# Antibody Fv design against a bacterial N-acetyltransferase

Target N-acetyltransferase: MGKIIDNTIARRFEMDLEGQIVFANYRIDQNILFINYVESPPELRGTGAAGKLMEGIMGIAKERSYKVVPICSYAVSWIRRHEEYQSLLV

Starting Fv, numbered sequentially along each chain: VH: EVQLVQSGAEVKKPGASVKVSCEASGYTITDDFINWVRQATGQGPEWMGWMFPGTDVTGYAQKFQGRVTLTGDTSISTAYMELSSLRSEDTAVYYCARLDIDGIENFLRGFDLWGRGTLVTVSS VL: DIVMTQSPSILSASVGDRVTITCRASQTVGNELAWYQQKPAEAPKLLIYKASSLQSGVPSRFSGSGSGTEFTLTISSLQPDDFGIYYCQQLGIVSSNFGQGTKVEIK

Structure prediction before any mutation:
């Protein structure tokens, strides 16, 4: 599992998988983590990279006591399919 | 044409409630945040709260917590603001507005689309 | 809550003048600031977002500057259509507070 970097300047979580970056743009406001956009590079298509990033992000949200609002359709769909994380939703 | 269409003016007595509707036309209401703002005569706009209709999540300005309820019905592309326990100082024009967010470039573009406003008058 | 304070409250100017309106935030908002124009009996209209970015369809005589806690809106050459009330706004998802306004009157 790749390590997730919290790029606070760009407001995105990044994961490097073999030189390719999968990332999620976010905003944090009043302990709410908004997930605005998730991108996996073409080279990682079909590898589950975006899902691994989402799992790491939800772990970070739990660790930091954030509630989560998924904005982009990928994040909404991913969390809907993963019942173990739905308690973190607002 | 992209627009937010609000319900008509309301006259209410103190203690009553009012429910204002805001229908999105020409875009998908689930993609953006809907905000509610009121403005009394001669005053600046006063932000009341936000809603993300896509996941039915809301938040409220502290001043209105407990009196305002924001809801939506995405099947008819409509957001609602209900304000309870009305007082004469609640007399104002109530606006709905879209907060445009650029998820890819990761910035807020502001309230780029407003309804025309709904006058709510509270008098005995 | 972040309090937004504008100055001046009222500004009288002639057509062709350079007009500057100031907005101060009670705490830093980075560049998360918008400017609006409001004409009588109308909803506010977005002019500037991200402190200095011009909204589509807004004349280039409008510009914004500043960051952190101090911001300005400038109209480089005031036109008759520019009278009205101007508001700054701290942009946020969970809080989006407005300044009290600056009325611009054409002499």
């Amino acid at each position: 599992m790749g390590k997730i970097i919290d790029n606070t300047i760009a407001r995105r979580f990044e994961m490097d998988l073999e030189g390719q970056i999968v990332f999620a743009n976010y905003r944090i406001d009043q302990n709410i983590l908004f997930i605005n956009y998730v991108e996996s590079p073409p080279e990682l298509r079909g590898t589950g990279a975006a899902g691994k990033l989402m799992e790491g992000i939800m772990g970070i949200a739990k660790e930091r006591s954030y509630k989560v609002v998924p904005i982009c359709s990928y994040a909404v769909s991913w969390i809907r399919r993963h019942e173990e994380y739905q308690s973190l939703l607002v | 044409e992209v627009q937010l269409v609000q319900s008509g003016a309301e006259v209410k007595k103190p203690g009553a409630s009012v429910k204002v509707s805001c229908e999105a036309s020409g875009y998908t209401i689930t993609d953006d945040f809907i905000n509610w703002v009121r403005q009394a005569t001669g005053q600046g706009p006063e932000w009341m709260g936000w809603m993300f209709p896509g996941t039915d999540v809301t938040g409220y300005a502290q001043k209105f917590q407990g009196r305002v309820t924001l809801t939506g019905d995405t099947s008819i592309s409509t957001a609602y603001m209900e304000l309870s326990s009305l007082r004469s100082e609640d007399t104002a024009v109530y606006y709905c507005a879209r907060l445009d967010i650029d998820g890819i470039e990761n910035f807020l573009r502001g309230f780029d689309l407003w309804g025309r406003g709904t006058l709510v008058t509270v008098s005995s | 809550d972040i309090v937004m304070t504008q100055s001046p409250s009222i500004l009288s100017a002639s057509v062709g003048d350079r007009v500057t309106i100031t907005c101060r935030a009670s705490q830093t908002v980075g560049n998360e600031l918008a400017w609006y124009q409001q004409k009588p009996a109308e909803a506010p209209k977005l002019l500037i977002y991200k402190a200095s970015s011009l909204q589509s369809g807004v004349p280039s005589r409008f510009s914004g500057s500043g960051s952190g806690t101090e911001f300005t809106l400038t109209i480089s050459s005031l036109q008759p259509d520019d009278f009205g009330i101007y508001y700054c706004q701290q942009l946020g998802i969970v809080s989006s507070n407005f300044g009290q306004g600056t009325k611009v009157e054409i002499k």

Every structure and binding effect described here is computed, not measured.

## CDR-H3 and the neighboring loops

Trial 1 combines heavy-chain F33V and I104L with light-chain I93V. Phe33 rests against target Phe34 and Ile71, Ile104 contacts target Tyr37 and forms a backbone hydrogen bond to Asn25, and Ile93 meets target Phe34. Following these mutations, the complex is predicted to be far less stable. No reliable pose emerges, perhaps because two side chains against target Phe34 shrink at once.

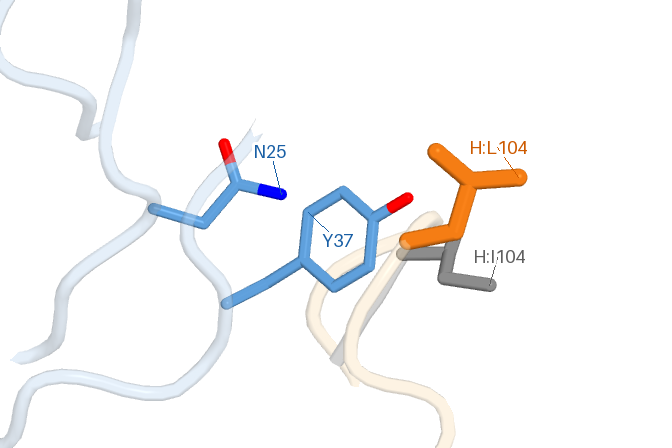
Heavy-chain I104L near target Asn25 and Tyr37, with the old side chain gray, the new one orange and target residues blue. Only one of the repeated predictions is pictured each time, with dashes for its possible hydrogen bonds; the discussion ignores those that don't recur across predictions.

Trial 2 makes heavy-chain L108W, replacing a leucine that lies against target Arg27. Engineered into the starting design, this mutation is predicted to loosen binding greatly. The Fv has no dependable placement, suggesting that the indole is too bulky here.

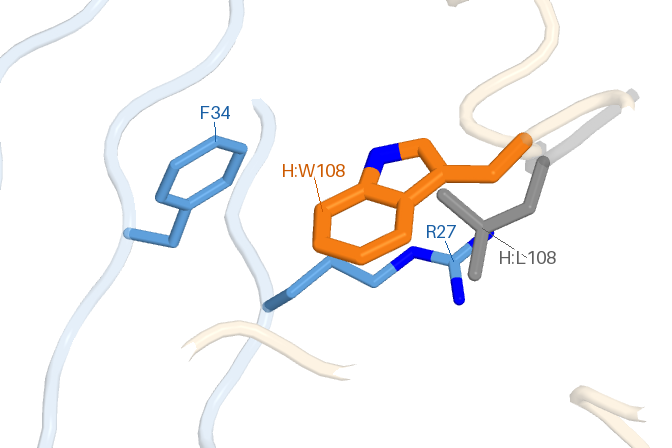
Heavy-chain L108W near target Arg27 and Phe34.

Trial 3 joins heavy-chain G103A and N106D with light-chain V94L. The Gly103 backbone hydrogen-bonds to target Asn25, Asn106 touches that residue and bonds to target Arg11 and Asn36, and Val94 contacts target Asp29, Gln30 and Phe34. What the set does, in the prediction, is reduce binding sharply. The pose is uncertain. Aspartate lacks asparagine's side-chain hydrogen-bond donor, which may matter, though no mutation is isolated.

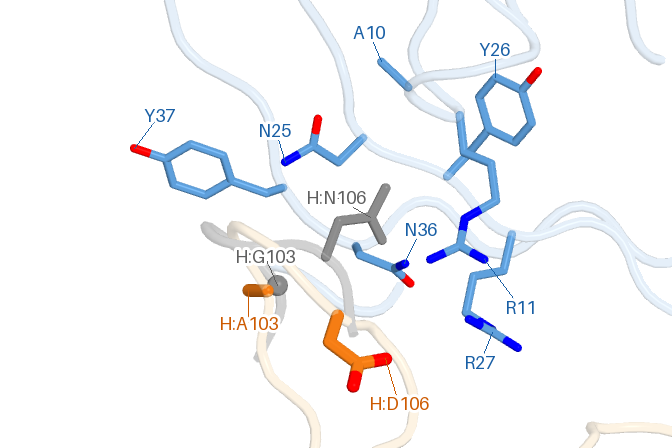
Heavy-chain N106D and G103A, overlaid on the earlier pose, near target Arg11, Asn25 and Asn36.

Trial 4 makes heavy-chain E105S and light-chain E32D and V94A. Glu105 has no lasting contact, Glu32 forms salt bridges with target Arg11 and Arg27, and Val94 sits against target Asp29, Gln30 and Phe34. This mutant looks like a step backward in predicted binding. Ser105 grazes target Arg11, while Asp32 bridges only to Arg27. Ala94 gains a backbone bond to target Asp29 but leaves Phe34. Heavy-chain contacts with target Phe34, Tyr37 and Val90 also lapse, apparently outweighing new ones with Val69 and Ile71.

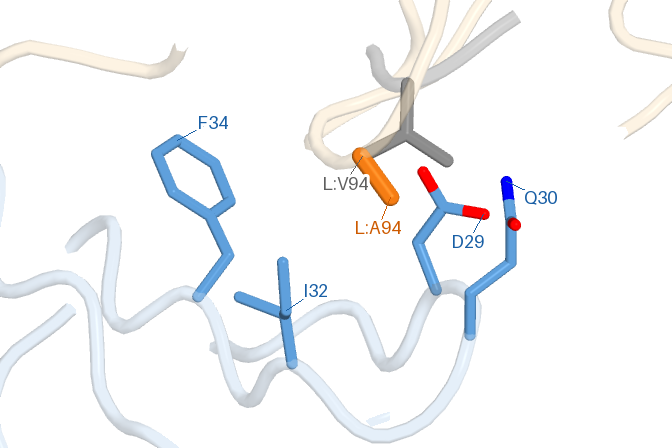
Light-chain V94A near target Asp29, Gln30 and Phe34.

## CDR-H2 and the target's nonpolar patch

Trial 5 makes heavy-chain T55I, where threonine only brushes target Val69, Pro70 and Val76. Following T55I, the complex is predicted to be more stable, and this becomes the best design so far. Isoleucine settles against those same residues, probably because a larger, wholly nonpolar side chain suits them better than one bearing a hydroxyl.

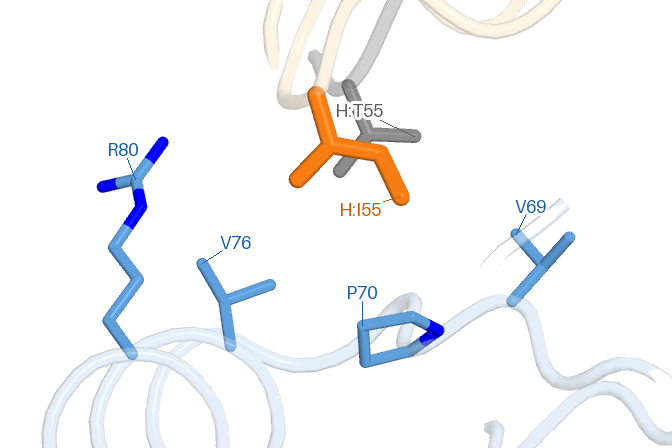
Heavy-chain T55I near target Val69, Pro70 and Val76.

Trial 6 adds heavy-chain V57A and I104R and light-chain S95T. Val57 contacts target Val90, Ile104 engages target Asn25 and Tyr37, and Ser95 skims target Gln30. Engineered into the best design so far, these mutations tighten predicted binding and are carried forward. Arg104 keeps isoleucine's contacts and adds a hydrogen bond to target Tyr37, while Ala57 and Thr95 behave like their predecessors. Heavy-chain Phe52 reaches target Val69 and the Gly54 backbone bonds to target Arg80, although Ile55 leaves target Val76. The added contacts plausibly help, but the credit cannot be divided.

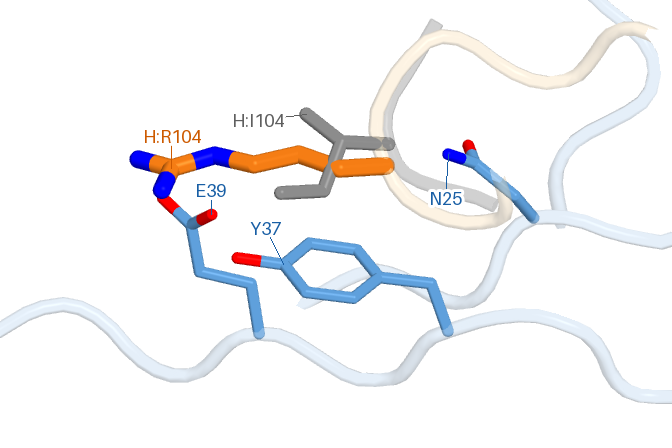
Heavy-chain I104R near target Asn25, Tyr37 and Glu39.

## Around target Asn25 and Arg27

Trial 7 makes heavy-chain G103N and L108Q and light-chain V94R. Gly103 bonds to target Asn25, Leu108 leans on target Arg27, and Val94 meets target Asp29, Gln30 and Phe34. What these mutations do is cut predicted binding severely. No credible pose remains; putting polar groups in place of two nonpolar contacts is one possible cause.

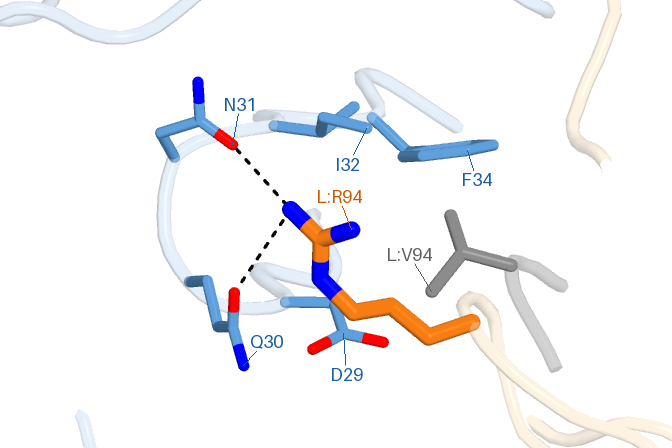
Light-chain V94R near target Asp29, Gln30 and Phe34.

Trial 8 makes heavy-chain F33T, G103L and L108I. Phe33 covers target Phe34 and Ile71, Gly103 bonds to target Asn25, and Leu108 touches target Arg27. In the model, this mutant looks like a step backward. Ile108 retains its contact, and Leu103 keeps the backbone bond while reaching target Asn36 and Ile71, so position 103 can hold a side chain. Thr33 makes no steady contact, making the missing ring the likeliest cost.

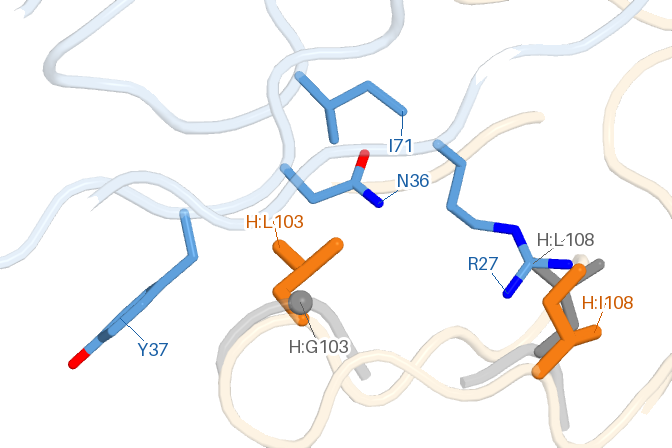
Heavy-chain G103L and L108I near target Arg27, Asn36 and Ile71.

Trial 9 combines heavy-chain F33L and N106Y with light-chain E32W. Phe33 contacts target Phe34 and Ile71, Asn106 bonds to target Arg11 and Asn36, and Glu32 pairs with target Arg11 and Arg27. Following these mutations, the modelled complex is much less stable. It has no well-defined pose, possibly because large rings replace both polar partners of target Arg11.

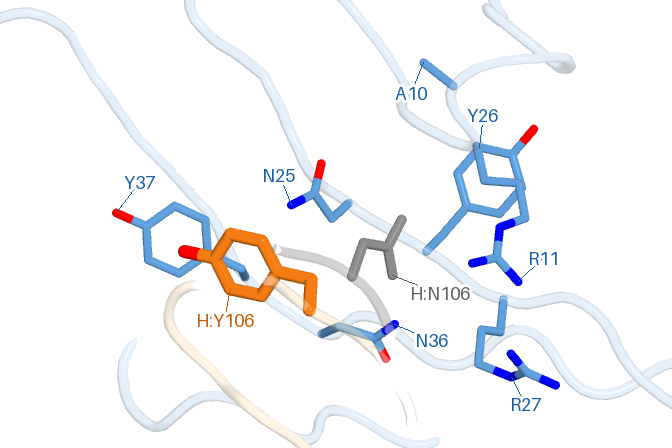
Heavy-chain N106Y, overlaid on the earlier pose, near target Arg11, Asn25 and Asn36.

## CDR-L3 and target Asp29

Trial 10 makes heavy-chain T58K and light-chain E32D and V94A. Thr58 grazes target Val90, Glu32 pairs with target Arg11 and Arg27, and Val94 contacts target Asp29, Gln30 and Phe34. Engineered into the best design so far, the three are predicted to tighten binding, and all are kept. Lys58 remains peripheral, and Asp32 bridges to target Arg27. Ala94 preserves valine's contacts, the backbone of light-chain residues 93 to 95 now bonds to target Asp29, and heavy-chain Trp50 meets target Phe34. The smaller side chain may let the loop approach more closely. Trial 4 shares both light-chain mutations, so their value seems to depend on the accompanying changes.

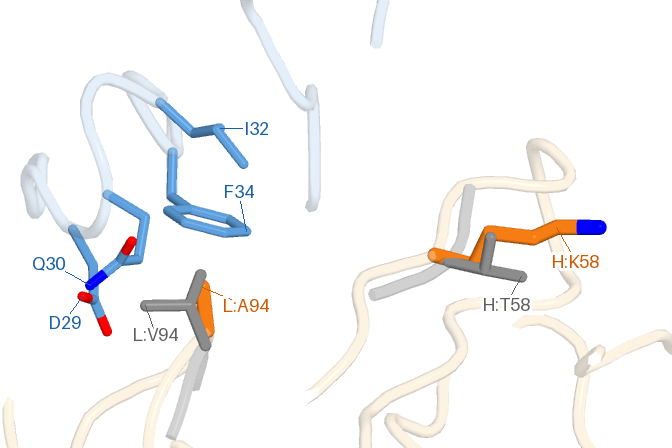
Light-chain V94A and heavy-chain T58K, with target Asp29, Gln30 and Phe34.

Trial 11 makes heavy-chain R104I and light-chain N31D and A94S. Arg104 engages target Asn25 and Tyr37 and here forms a salt bridge with Glu39. Asn31 has no stable contact, and Ala94 bonds to target Asp29 while touching Gln30 and Phe34. What this combination does is reduce predicted binding. Ile104 loses the salt bridge and the hydrogen bond to target Tyr37, and Asp31 stays unengaged. Ser94 adds a bond to target Asp29 but gives up alanine's packing, while light-chain Thr95 loses its bonds to that aspartate. Either site could account for the decline.

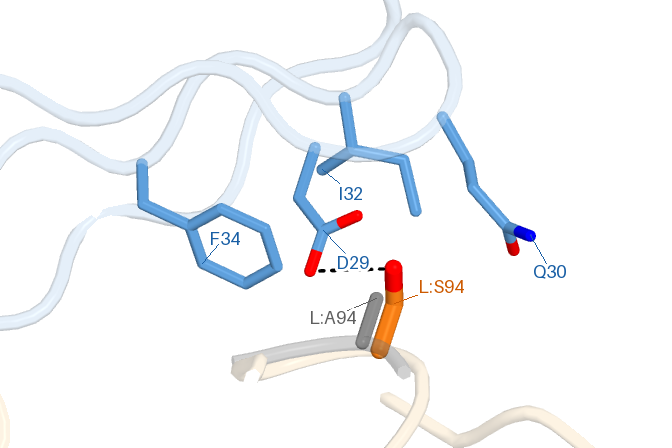
Light-chain A94S near target Asp29, Gln30 and Phe34.

Trial 12 makes light-chain A94R alone, replacing the alanine against target Asp29, Gln30 and Phe34. This mutant looks like a large step backward in computed binding. Arginine keeps those contacts, reaches target Ile32 and hydrogen-bonds to Gln30. However, heavy-chain Trp50 leaves target Phe34, light-chain Ile93 leaves target Arg27, and light-chain Thr95 loses its backbone bond to target Asp29. The long side chain seems to gain contacts by displacing its neighbors.

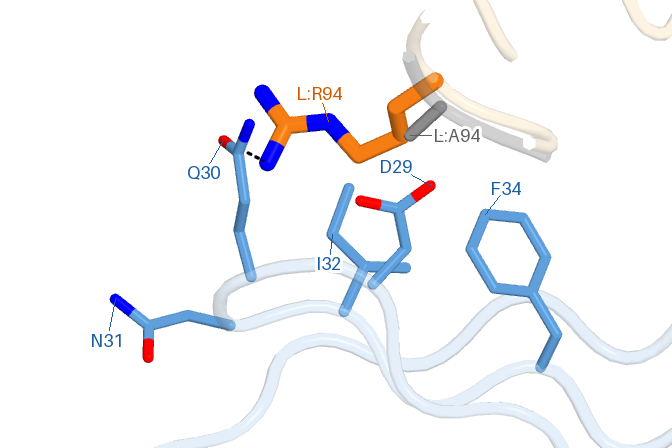
Light-chain A94R near target Asp29, Gln30, Ile32 and Phe34.

Trial 13 makes heavy-chain A57R and L108D and light-chain I93G. Ala57 touches target Val90, Leu108 touches target Arg27, and Ile93 contacts target Arg27 and Phe34 while bonding to Asp29. Following these mutations, the complex is expected to be far less stable. Its pose is unresolved. All three remove nonpolar side chains, which an acid near target Arg27 apparently cannot offset.

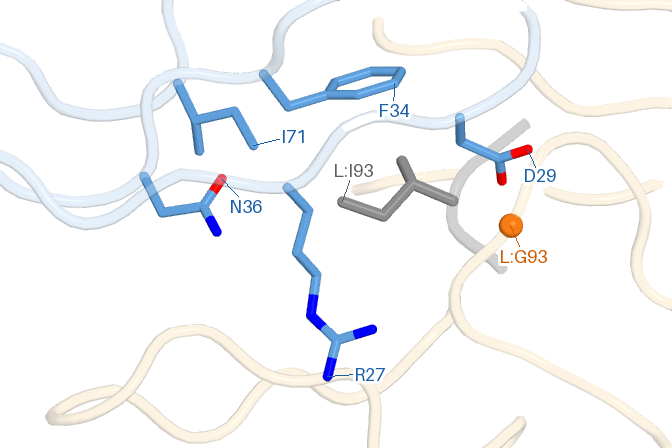
Light-chain I93G, overlaid on the earlier pose, near target Arg27, Asp29 and Phe34.

## The helical edge at target Val76 and Arg80

Trial 14 makes heavy-chain G54L and F107V and light-chain Q55H. The Gly54 backbone bonds to target Arg80, Phe107 brushes target Arg27, and Gln55 has no regular contact. Engineered into the best design so far, these mutations tighten modelled binding and are retained. Leu54 keeps the bond and covers target Val76, while Val107 stays marginal and His55 unengaged. Heavy-chain Asn106 trades a backbone bond to target Arg11 for a bond to Arg27. The leucine's nonpolar contact is a plausible source of the gain, though it is not tested alone.

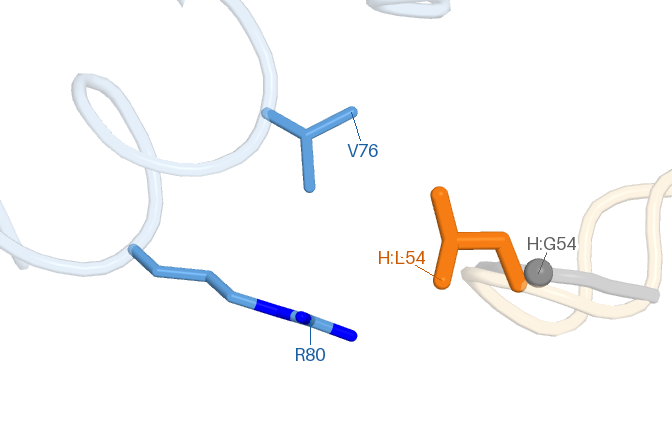
Heavy-chain G54L near target Val76 and Arg80.

Trial 15 makes heavy-chain L54G and R104I and light-chain A94V. Leu54 engages target Val76 and Arg80, Arg104 target Asn25 and Tyr37, and Ala94 target Asp29, Gln30 and Phe34. What these reversions do is reduce predicted binding. Ile104 matches arginine's contacts here, but Gly54 loses target Val76 and Val94 lacks the backbone bond to target Asp29. Light-chain Asp32 also loses a salt bridge it had regained with target Arg11. The cost is probably shared.

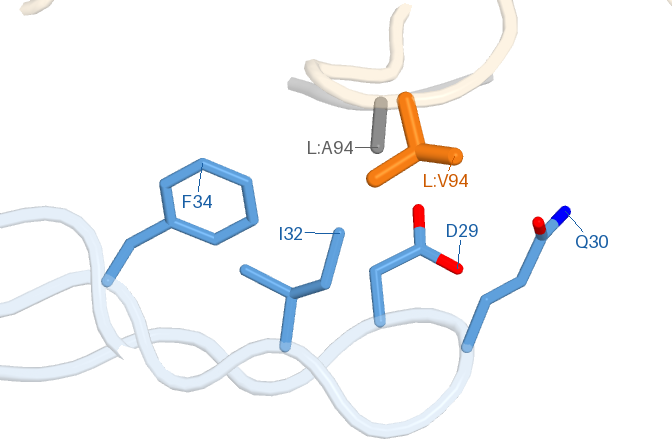
Light-chain A94V near target Asp29, Gln30 and Phe34.

## The interface as a whole

The best design overall comes from trial 14, with a confidently modelled interface and far better predicted binding than the start. It carries heavy-chain G54L, T55I, V57A, T58K, I104R and F107V, and light-chain E32D, Q55H, V94A and S95T.

Final Fv: VH: EVQLVQSGAEVKKPGASVKVSCEASGYTITDDFINWVRQATGQGPEWMGWMFPLIDAKGYAQKFQGRVTLTGDTSISTAYMELSSLRSEDTAVYYCARLDIDGRENVLRGFDLWGRGTLVTVSS VL: DIVMTQSPSILSASVGDRVTITCRASQTVGNDLAWYQQKPAEAPKLLIYKASSLHSGVPSRFSGSGSGTEFTLTISSLQPDDFGIYYCQQLGIATSNFGQGTKVEIK

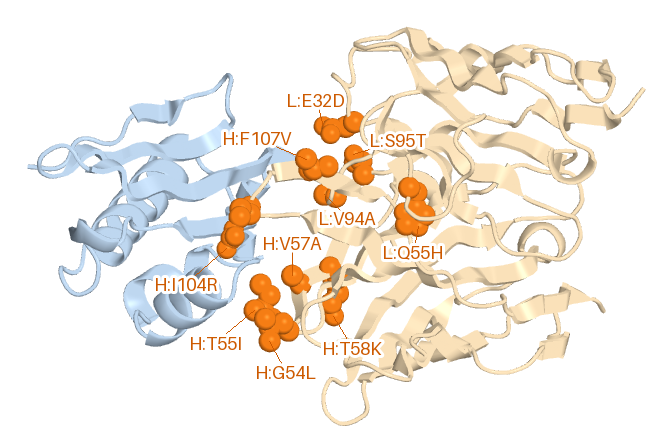
The final complex, with the target pale blue, the binder pale orange and side chains that differ from the start as orange spheres.

The predictions favor nonpolar cover for target Phe34, Val69, Pro70, Ile71 and Val76. Heavy-chain Phe33, Trp50 and Phe52 supply rings, and Leu54 and Ile55 supply aliphatic bulk; T55I is the only gain isolated to one mutation.

On the polar side, they favor heavy-chain backbone bonds from positions 103 and 104 to target Asn25, Arg104 against target Tyr37, and Asn106 bonding to target Arg11, Arg27 and Asn36. An acid at light-chain 32 pairs with both target arginines, while heavy-chain Leu108 and light-chain Ile93 flank target Arg27. Alanine at light-chain 94 appears to help its loop bond to target Asp29.

The clearest things to avoid are tryptophan at heavy-chain 108 and arginine at light-chain 94, each strongly unfavorable alone. Shrinking heavy-chain Phe33, replacing Asn106 or making Leu108 polar also fares poorly in the predictions, though only ever alongside other mutations.